# Fitting a minibinder to an SprT-like domain

The surface we are looking at mixes greasy patches with exposed loops. It belongs to an SprT-like domain-containing protein from a marine sediment metagenome, and a 94-residue helical minibinder covers it, mainly with its first and fourth helices.

Here is the target: MPKPLTLLNRFDRLNRRHFRGKLKRPSMVRFSKQPAPDSTTAVGHSKQKTDGQIYISIHEALRPFHSLTELILLHEMAHLWNWQHDARAADDDCQKRGSRHHKKMLSILKREPWLC

And here is the starting binder: MDVSSSFKSDLKKLEKLLKLLLKNSSLSSEESKKVIKAFEEFVKNPSEKQLEKLFKLMAKVDRENGVFSAFGKAAALEMARSNPKVKKYVKKYF

Predicted structure:
């Protein structure tokens, strides 16, 4: 049985494809039963630790679903983009229509070929 | 429409995942709740008519809401991976 691509391999591919390879590479991208420490329902989370390392967690319920896993990973990657490359977007509400995060996600979804 | 045991299993997993997303995004519109109900109705009685109703609602919610609503297209694509007959409806509505 072929081994699934690691989430970090998926991050690297999506980074090249949608972010021109410009996102700082996280130290870890993993599946977790509780991605966000303060939420039992969050399906993705990204955090920068005090040592500067970046961690991304994806809810393990997404493990069987390739396209949904990539969507959630892209969501977290759009947070990284805003934090790293657009200081004005650092405080954006990711659920708000018209936010820079929302606009970035829409542009990614239009370009992602697996969505066609 | 044909419903394999594999497709039915994937639909039940997707239903649980969509409910989790609704709880996480408690700010979802009333239409997001209608999408979950339409998904449940499709799982109970899978037909092309129910599928079109579901996809129309999911596409509308994706257009009108934030990032959490973008899951409609991704969920539809997972369904199409599990059942190729779904693919034409993804193209029609998304």
């Amino acid at each position: 049985m072929p081994k699934p691509l690691t989430l970090l391999n998926r991050f690297d591919r999506l980074n090249r494809r949608h972010f021109r390879g410009k996102l700082k590479r996280p130290s870890m991208v993993r599946f977790s039963k509780q991605p966000a420490p303060d939420s039992t329902t969050a399906v993705g989370h990204s955090k920068q630790k005090t040592d500067g390392q970046i961690y991304i967690s994806i809810h393990e319920a997404l493990r069987p679903f390739h396209s949904l896993t990539e969507l959630i990973l892209l969501h977290e990657m759009a947070h990284l983009w805003n934090w790293q490359h657009d200081a004005r977007a650092a405080d954006d509400d990711c659920q708000k229509r018209g936010s820079r995060h929302h606009k970035k996600m829409l542009s990614i979804l239009k370009r992602e070929p697996w969505l066609c | 429409m044909d419903v394999s045991s594999s497709f039915k299993s994937d639909l039940k997993k997707l239903e649980k995942l969509l409910k989790l997303l609704l709880k996480n995004s408690s700010l979802s519109s009333e239409e997001s709740k209608k999408v979950i109900k339409a998904f449940e109705e499709f799982v109970k009685n899978p037909s092309e008519k129910q599928l079109e109703k579901l996809f129309k609602l999911m596409a509308k919610v994706d257009r009108e809401n934030g990032v959490f609503s973008a899951f409609g297209k991704a969920a539809a694509l997972e369904m199409a991976r599990s059942n190729p007959k779904v693919k034409k409806y993804v193209k029609k509505y998304f």

Every structure and outcome is computed rather than measured, with each effect judged by comparing how a structure predictor rates the interfaces. Each design makes one or two swaps in the best binder so far, which we call the parent.

## Helix 1 and the rim of the interface

We begin with K23F. In the parent, the binder's Lys23 lies against the target's Thr41, from helix 1. By the score, the design is level with its parent, so we keep the lysine. The phenylalanine rests on the same threonine, and the binder's Ala74 picks up the target's Trp114. A lysine's hydrocarbon stem probably covers this spot about as well as a ring does.

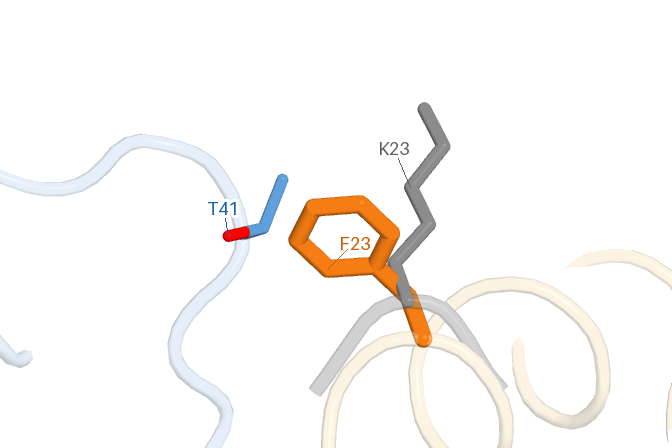
K23F beside target Thr41, with the old binder laid onto the new pose and, as in every close-up, the old side chain gray, the new one orange and target residues blue. Here and below, any dashes link polar atoms that lie close in one sampled model; the text follows the consensus of the predictions, so the two can differ.

Now take S25D with R81H. The binder's Ser25, in a loop, grazes target Gln95, and its Arg81, on helix 4, grazes target His66. The pair makes no real difference in silico, and the parent stays. Neither new residue keeps a steady contact, and the binder's Glu78 stops packing on target Ser67. Apparently these light touches contribute little.

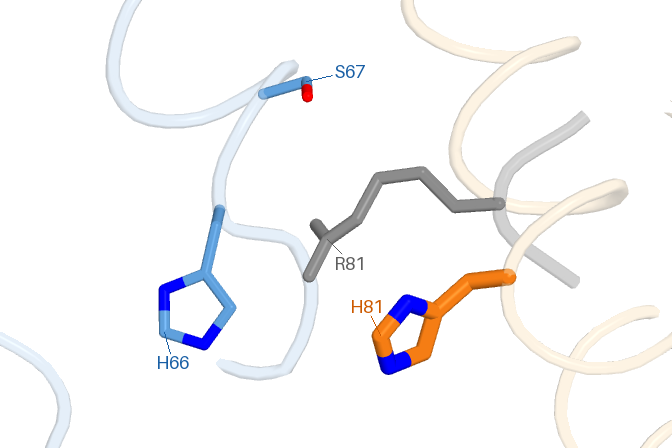
R81H with target His66 and Ser67.

The next design combines L14V and E64K. Leu14, on helix 1, packs against the target's Phe65, while Glu64, on helix 3, makes a backbone hydrogen bond to the target's Arg97. This one underperforms in silico and is dropped. No reliable pose emerges, so there are no new contacts to read. Valine may be too short for the ring, or lysine may repel the arginine, but we cannot separate the two.

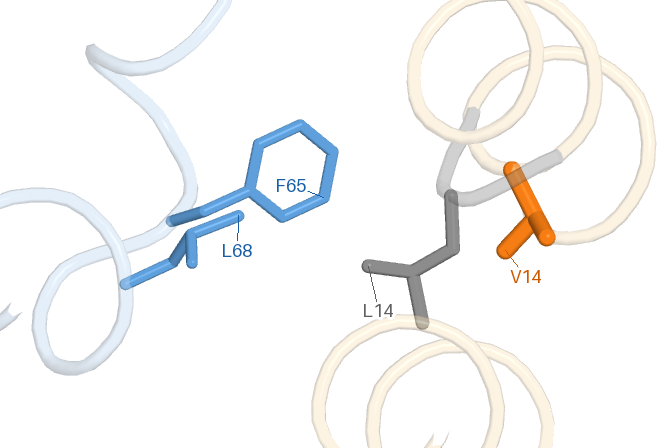
L14V with target Phe65 and Leu68.

## Around the target's Phe65 and Leu68

A75M changes an alanine on helix 4 that only just reaches the target's Leu68. The design is superior by the score and becomes the parent. Met75 now packs on that leucine, and the binder's Leu17 gains target Ala61. The likely reason is that a long, flexible, nonpolar side chain fills space that a methyl group leaves open.

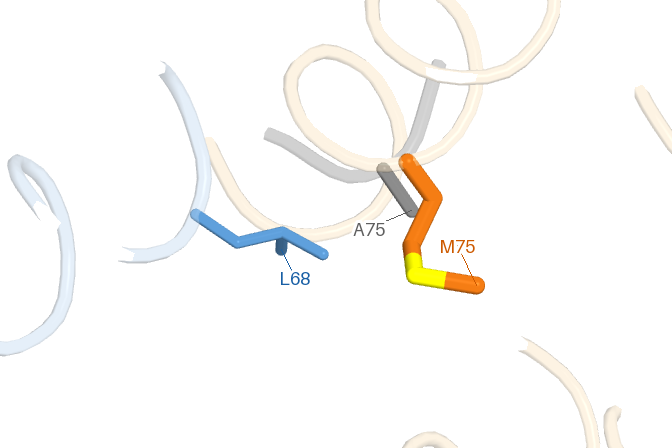
A75M with target Leu68.

Onto that parent go L14I and N65D. The binder's Leu14 sits on target Phe65, and the binder's Asn65, in a loop, brushes target Arg97. The result is inferior by the score, and we keep neither swap. Ile14 still meets the ring, and Asp65 still only brushes the arginine. Elsewhere, binder Ser26 gains a hydrogen bond to Arg97, and binder Ala70 and Phe71 gain target Leu71 and Leu68, respectively. But Met75 loses Leu68, and binder Leu21 loses target Ile72. Either swap could be shifting the binder into a poorer fit.

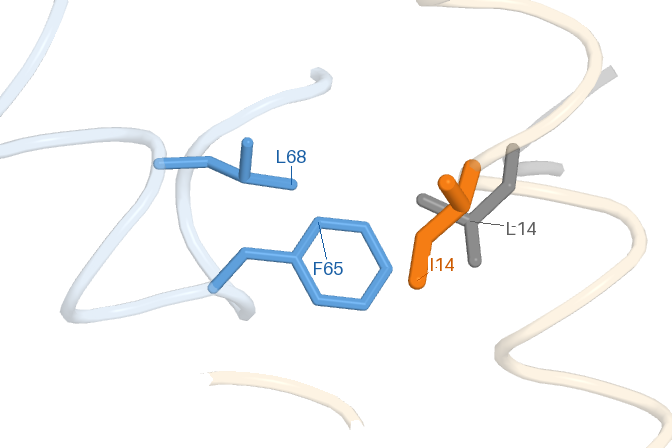
L14I with target Phe65 and Leu68.

## The target's Thr41 loop and the binder's helix 4

Consider N24E with F68V. Asn24, at the end of helix 1, hydrogen-bonds to the backbone of target Thr41, and the binder's Phe68, in a loop, packs on target His75. In silico this design underperforms badly and is set aside. The prediction cannot place the binder with confidence. Glutamate lacks asparagine's hydrogen-bond donor and valine has much less surface than phenylalanine, so either loss could matter.

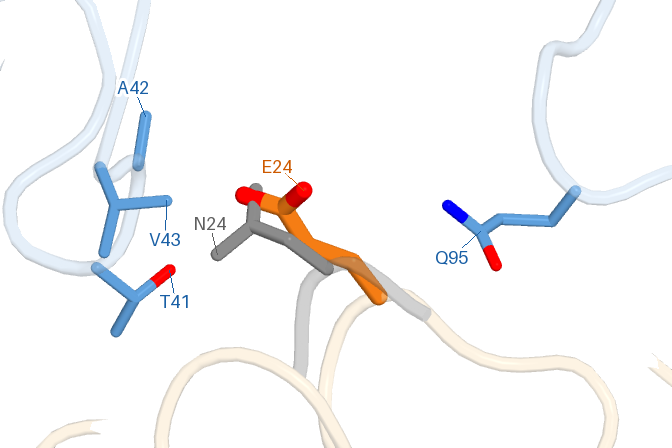
N24E with target Thr41, Ala42, Val43 and Gln95.

Next, N24V comes with A74H. Asn24 has that same backbone bond, and Ala74, on helix 4, nestles against target Ser67 and Leu68. The score finds the design inferior, so the parent stands. Val24 merely skims target Thr41 and Ala42. His74 hydrogen-bonds to Ser67 and packs on target Leu68, Leu71 and Cys116. Extra contacts do not guarantee a better design: the lost bond at 24 may outweigh them, or the histidine may crowd the site.

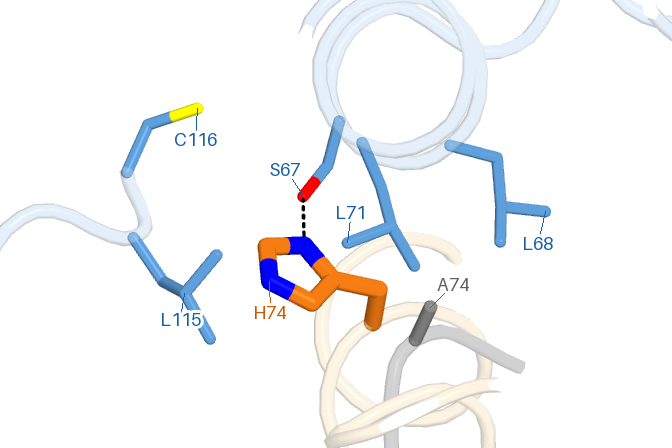
A74H with target Ser67, Leu68, Leu71, Leu115 and Cys116.

## Helix 4 against the target's His66 and Ser67

R81K replaces a binder arginine that, in the current parent, hydrogen-bonds to target Ser67. The two binders are comparable by the score, and arginine stays. Lysine only grazes target His66 and Ser67, and binder Leu21 slips off target Ile72. That hydrogen bond seems dispensable, perhaps because water can stand in at the rim.

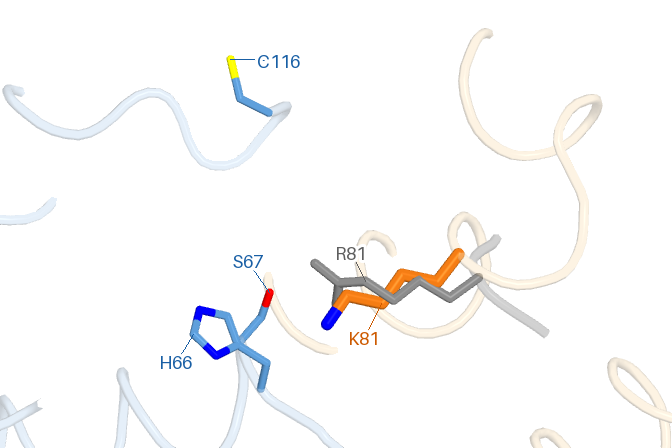
R81K with target His66, Ser67 and Cys116.

Now we pair F68H with E78Y. The binder's Phe68 leans on target His75. Its Glu78, on helix 4, packs on target Phe65, Ser67 and Leu68 and hydrogen-bonds to the backbone of His66, Ser67 and Leu68. The design is far inferior by the score and is discarded. It yields no trustworthy pose. A carboxylate can accept bonds from several backbone NH groups at once, which a bulky tyrosine is unlikely to reproduce, though F68H may share the blame.

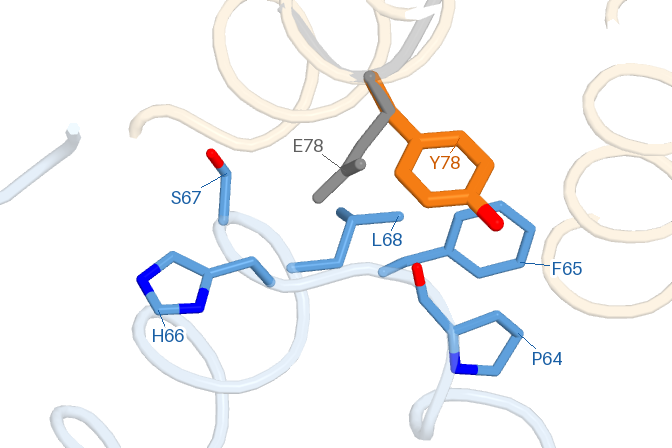
E78Y with target Pro64, Phe65, His66, Ser67 and Leu68, the variant laid onto the earlier design's pose.

M75K alters the binder methionine that packs on target Leu68. This design underperforms by a wide margin in silico, and methionine remains. Again the binder's placement is uncertain. Lysine is about as long as methionine but ends in a charge, which is presumably costly to bury beside a leucine. Set beside alanine and methionine, it suggests that length helps only when it is nonpolar.

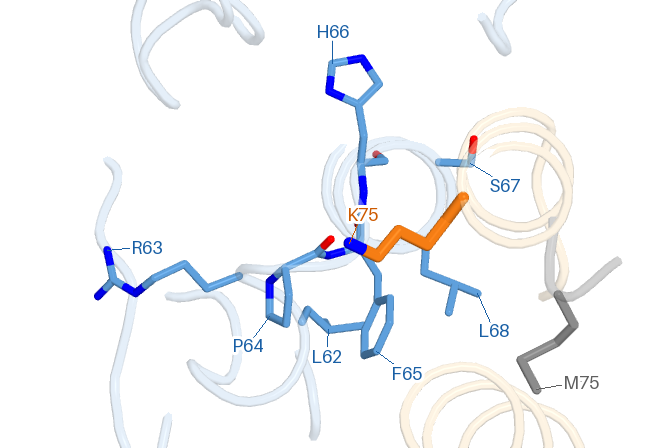
M75K with target Leu62, Arg63, Pro64, Phe65, His66, Ser67 and Leu68, the variant laid onto the earlier design's pose.

With S69E we change a serine at the start of helix 4 that has no steady contact with the target. The design proves far inferior by the score, so we keep serine. Glu69 makes no steady contact either, yet other residues move. The binder's Asn65 now packs on and hydrogen-bonds to target His102, while its Asn24 trades the bond to Thr41 for simple packing. Met75 leaves target Leu68, and Leu21 leaves target Ile72. Serine often caps a helix, so replacing it might shift helix 4, but no contact at 69 explains the drop.

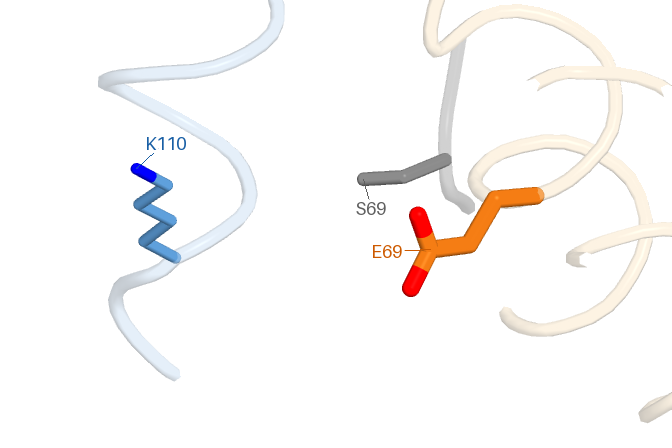
S69E with target Lys110.

Here is R81H on its own, replacing the binder arginine that bonds to target Ser67. It neither outperforms nor underperforms in silico, and the parent is unchanged. His81 has no lasting contact with the target. Together with the lysine result, this suggests that position 81 needs neither the bond nor a firm positive charge.

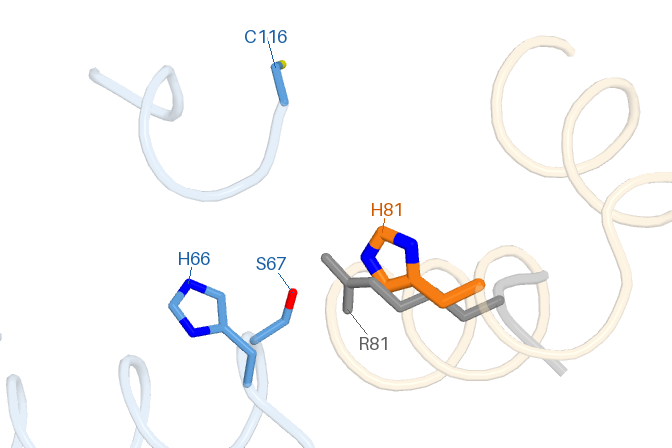
R81H with target His66, Ser67 and Cys116.

## Helix 2 and the loop leading into it

L27I affects a binder loop residue with no regular contact on the target. The score puts it on a par with the parent, which we retain. Isoleucine also stays clear of the target, so this exchange of similar side chains probably goes unnoticed at the interface.

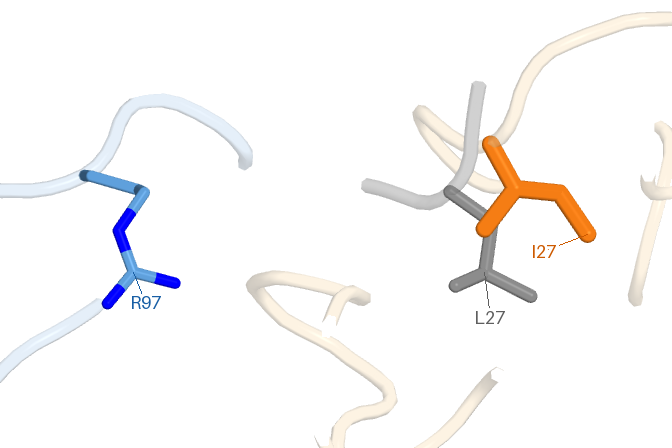
L27I with target Arg97.

E31Q removes a charge from helix 2, where the binder's Glu31 holds no steady contact with the target. In silico we get a tie, and the swap is not carried forward. Gln31 makes no steady contact either, so the charge here appears to matter little.

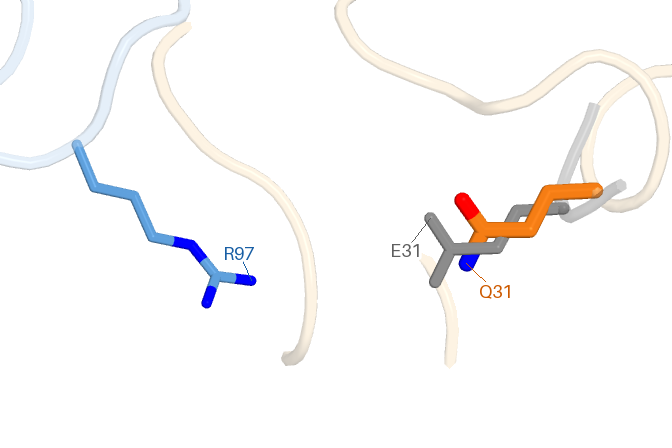
E31Q with target Arg97.

## The target's backbone from His66 to Leu68

Now E31Q is joined by E78N. The binder's Glu31 is off the interface, while its Glu78 bonds to the target's backbone from His66 to Leu68 and packs on Phe65, Ser67 and Leu68. This combination is far inferior by the score and is rejected. It gives no dependable pose. Because E31Q alone makes no difference, E78N is the likely cause. Asparagine is shorter and uncharged, and it replaces an accepting oxygen with a donor, probably a poor match for a row of backbone NH groups.

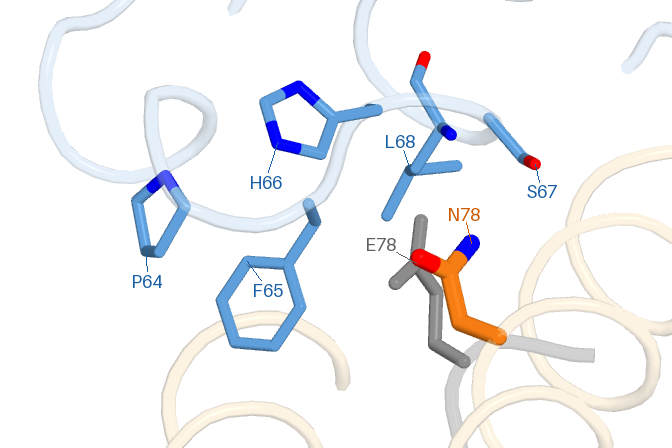
E78N with target Pro64, Phe65, His66, Ser67 and Leu68.

Then take F42Y with E78D. The binder's Phe42, on helix 2, has no steady contact with the target, and Glu78 holds the same stretch of target backbone. The design outperforms its parent in silico, and both swaps are kept. Tyr42 remains off the interface. Asp78 preserves the bonds to His66, Ser67 and Leu68 and packs on Phe65 and Ser67, though no longer on Leu68. The binder's Asp10 gains target Phe65 and its Ala74 gains target Leu71, while its Leu21 loses target Ile72.

A shorter acid may draw helix 4 closer, although neither swap is tested alone. Since aspartate and asparagine are nearly the same size, their contrast points to the carboxylate as the feature that matters.

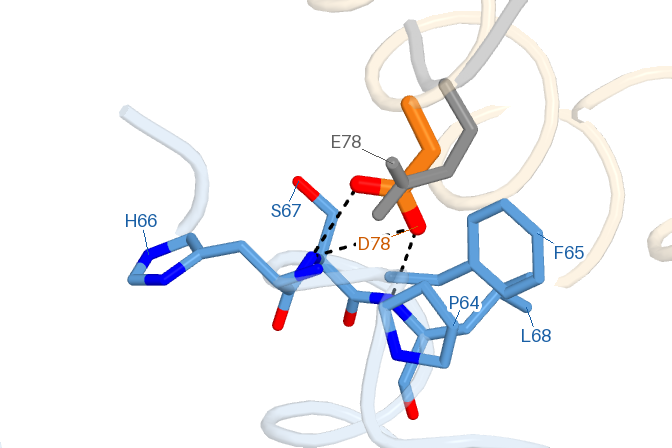
E78D with target Pro64, Phe65, His66, Ser67 and Leu68.

## What the target wants

That design is the best overall. It carries F42Y, A75M and E78D, is far superior to the start by the score, and has a confidently predicted interface.

Its sequence is: MDVSSSFKSDLKKLEKLLKLLLKNSSLSSEESKKVIKAFEEYVKNPSEKQLEKLFKLMAKVDRENGVFSAFGKAMALDMARSNPKVKKYVKKYF

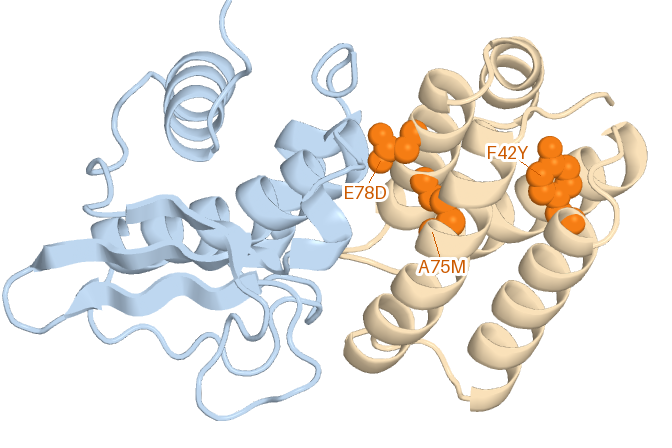
The whole final complex, with the target pale blue, the binder pale orange and the side chains that differ from the start as orange spheres.

The predictions favor two features above all, both on helix 4. One is a carboxylate at binder position 78, facing the target's backbone from His66 to Leu68, with aspartate in the best design. The other is a long nonpolar side chain at 75, methionine here, against target Leu68.

Around these, the binder's Phe71 and Ala74 also cover Leu68, and its Leu14 and Leu17 cover target Phe65. Its Leu20 and Leu21 meet target Val43, and its Ala70 and Leu77 pack toward the target's C-terminal end, where binder Lys73 forms a salt bridge with target Glu112. Most of these positions are never varied, so their support comes from the modelled contacts. The predictions also lean toward keeping the binder's Leu14, Asn24 and Phe68, though each is changed only in pairs.

They argue against lysine at 75, asparagine or probably tyrosine at 78, and glutamate at 69, even though that position has no steady contact. Binder positions 23, 27, 31 and 81 tolerate the swaps tried, with no predicted gain.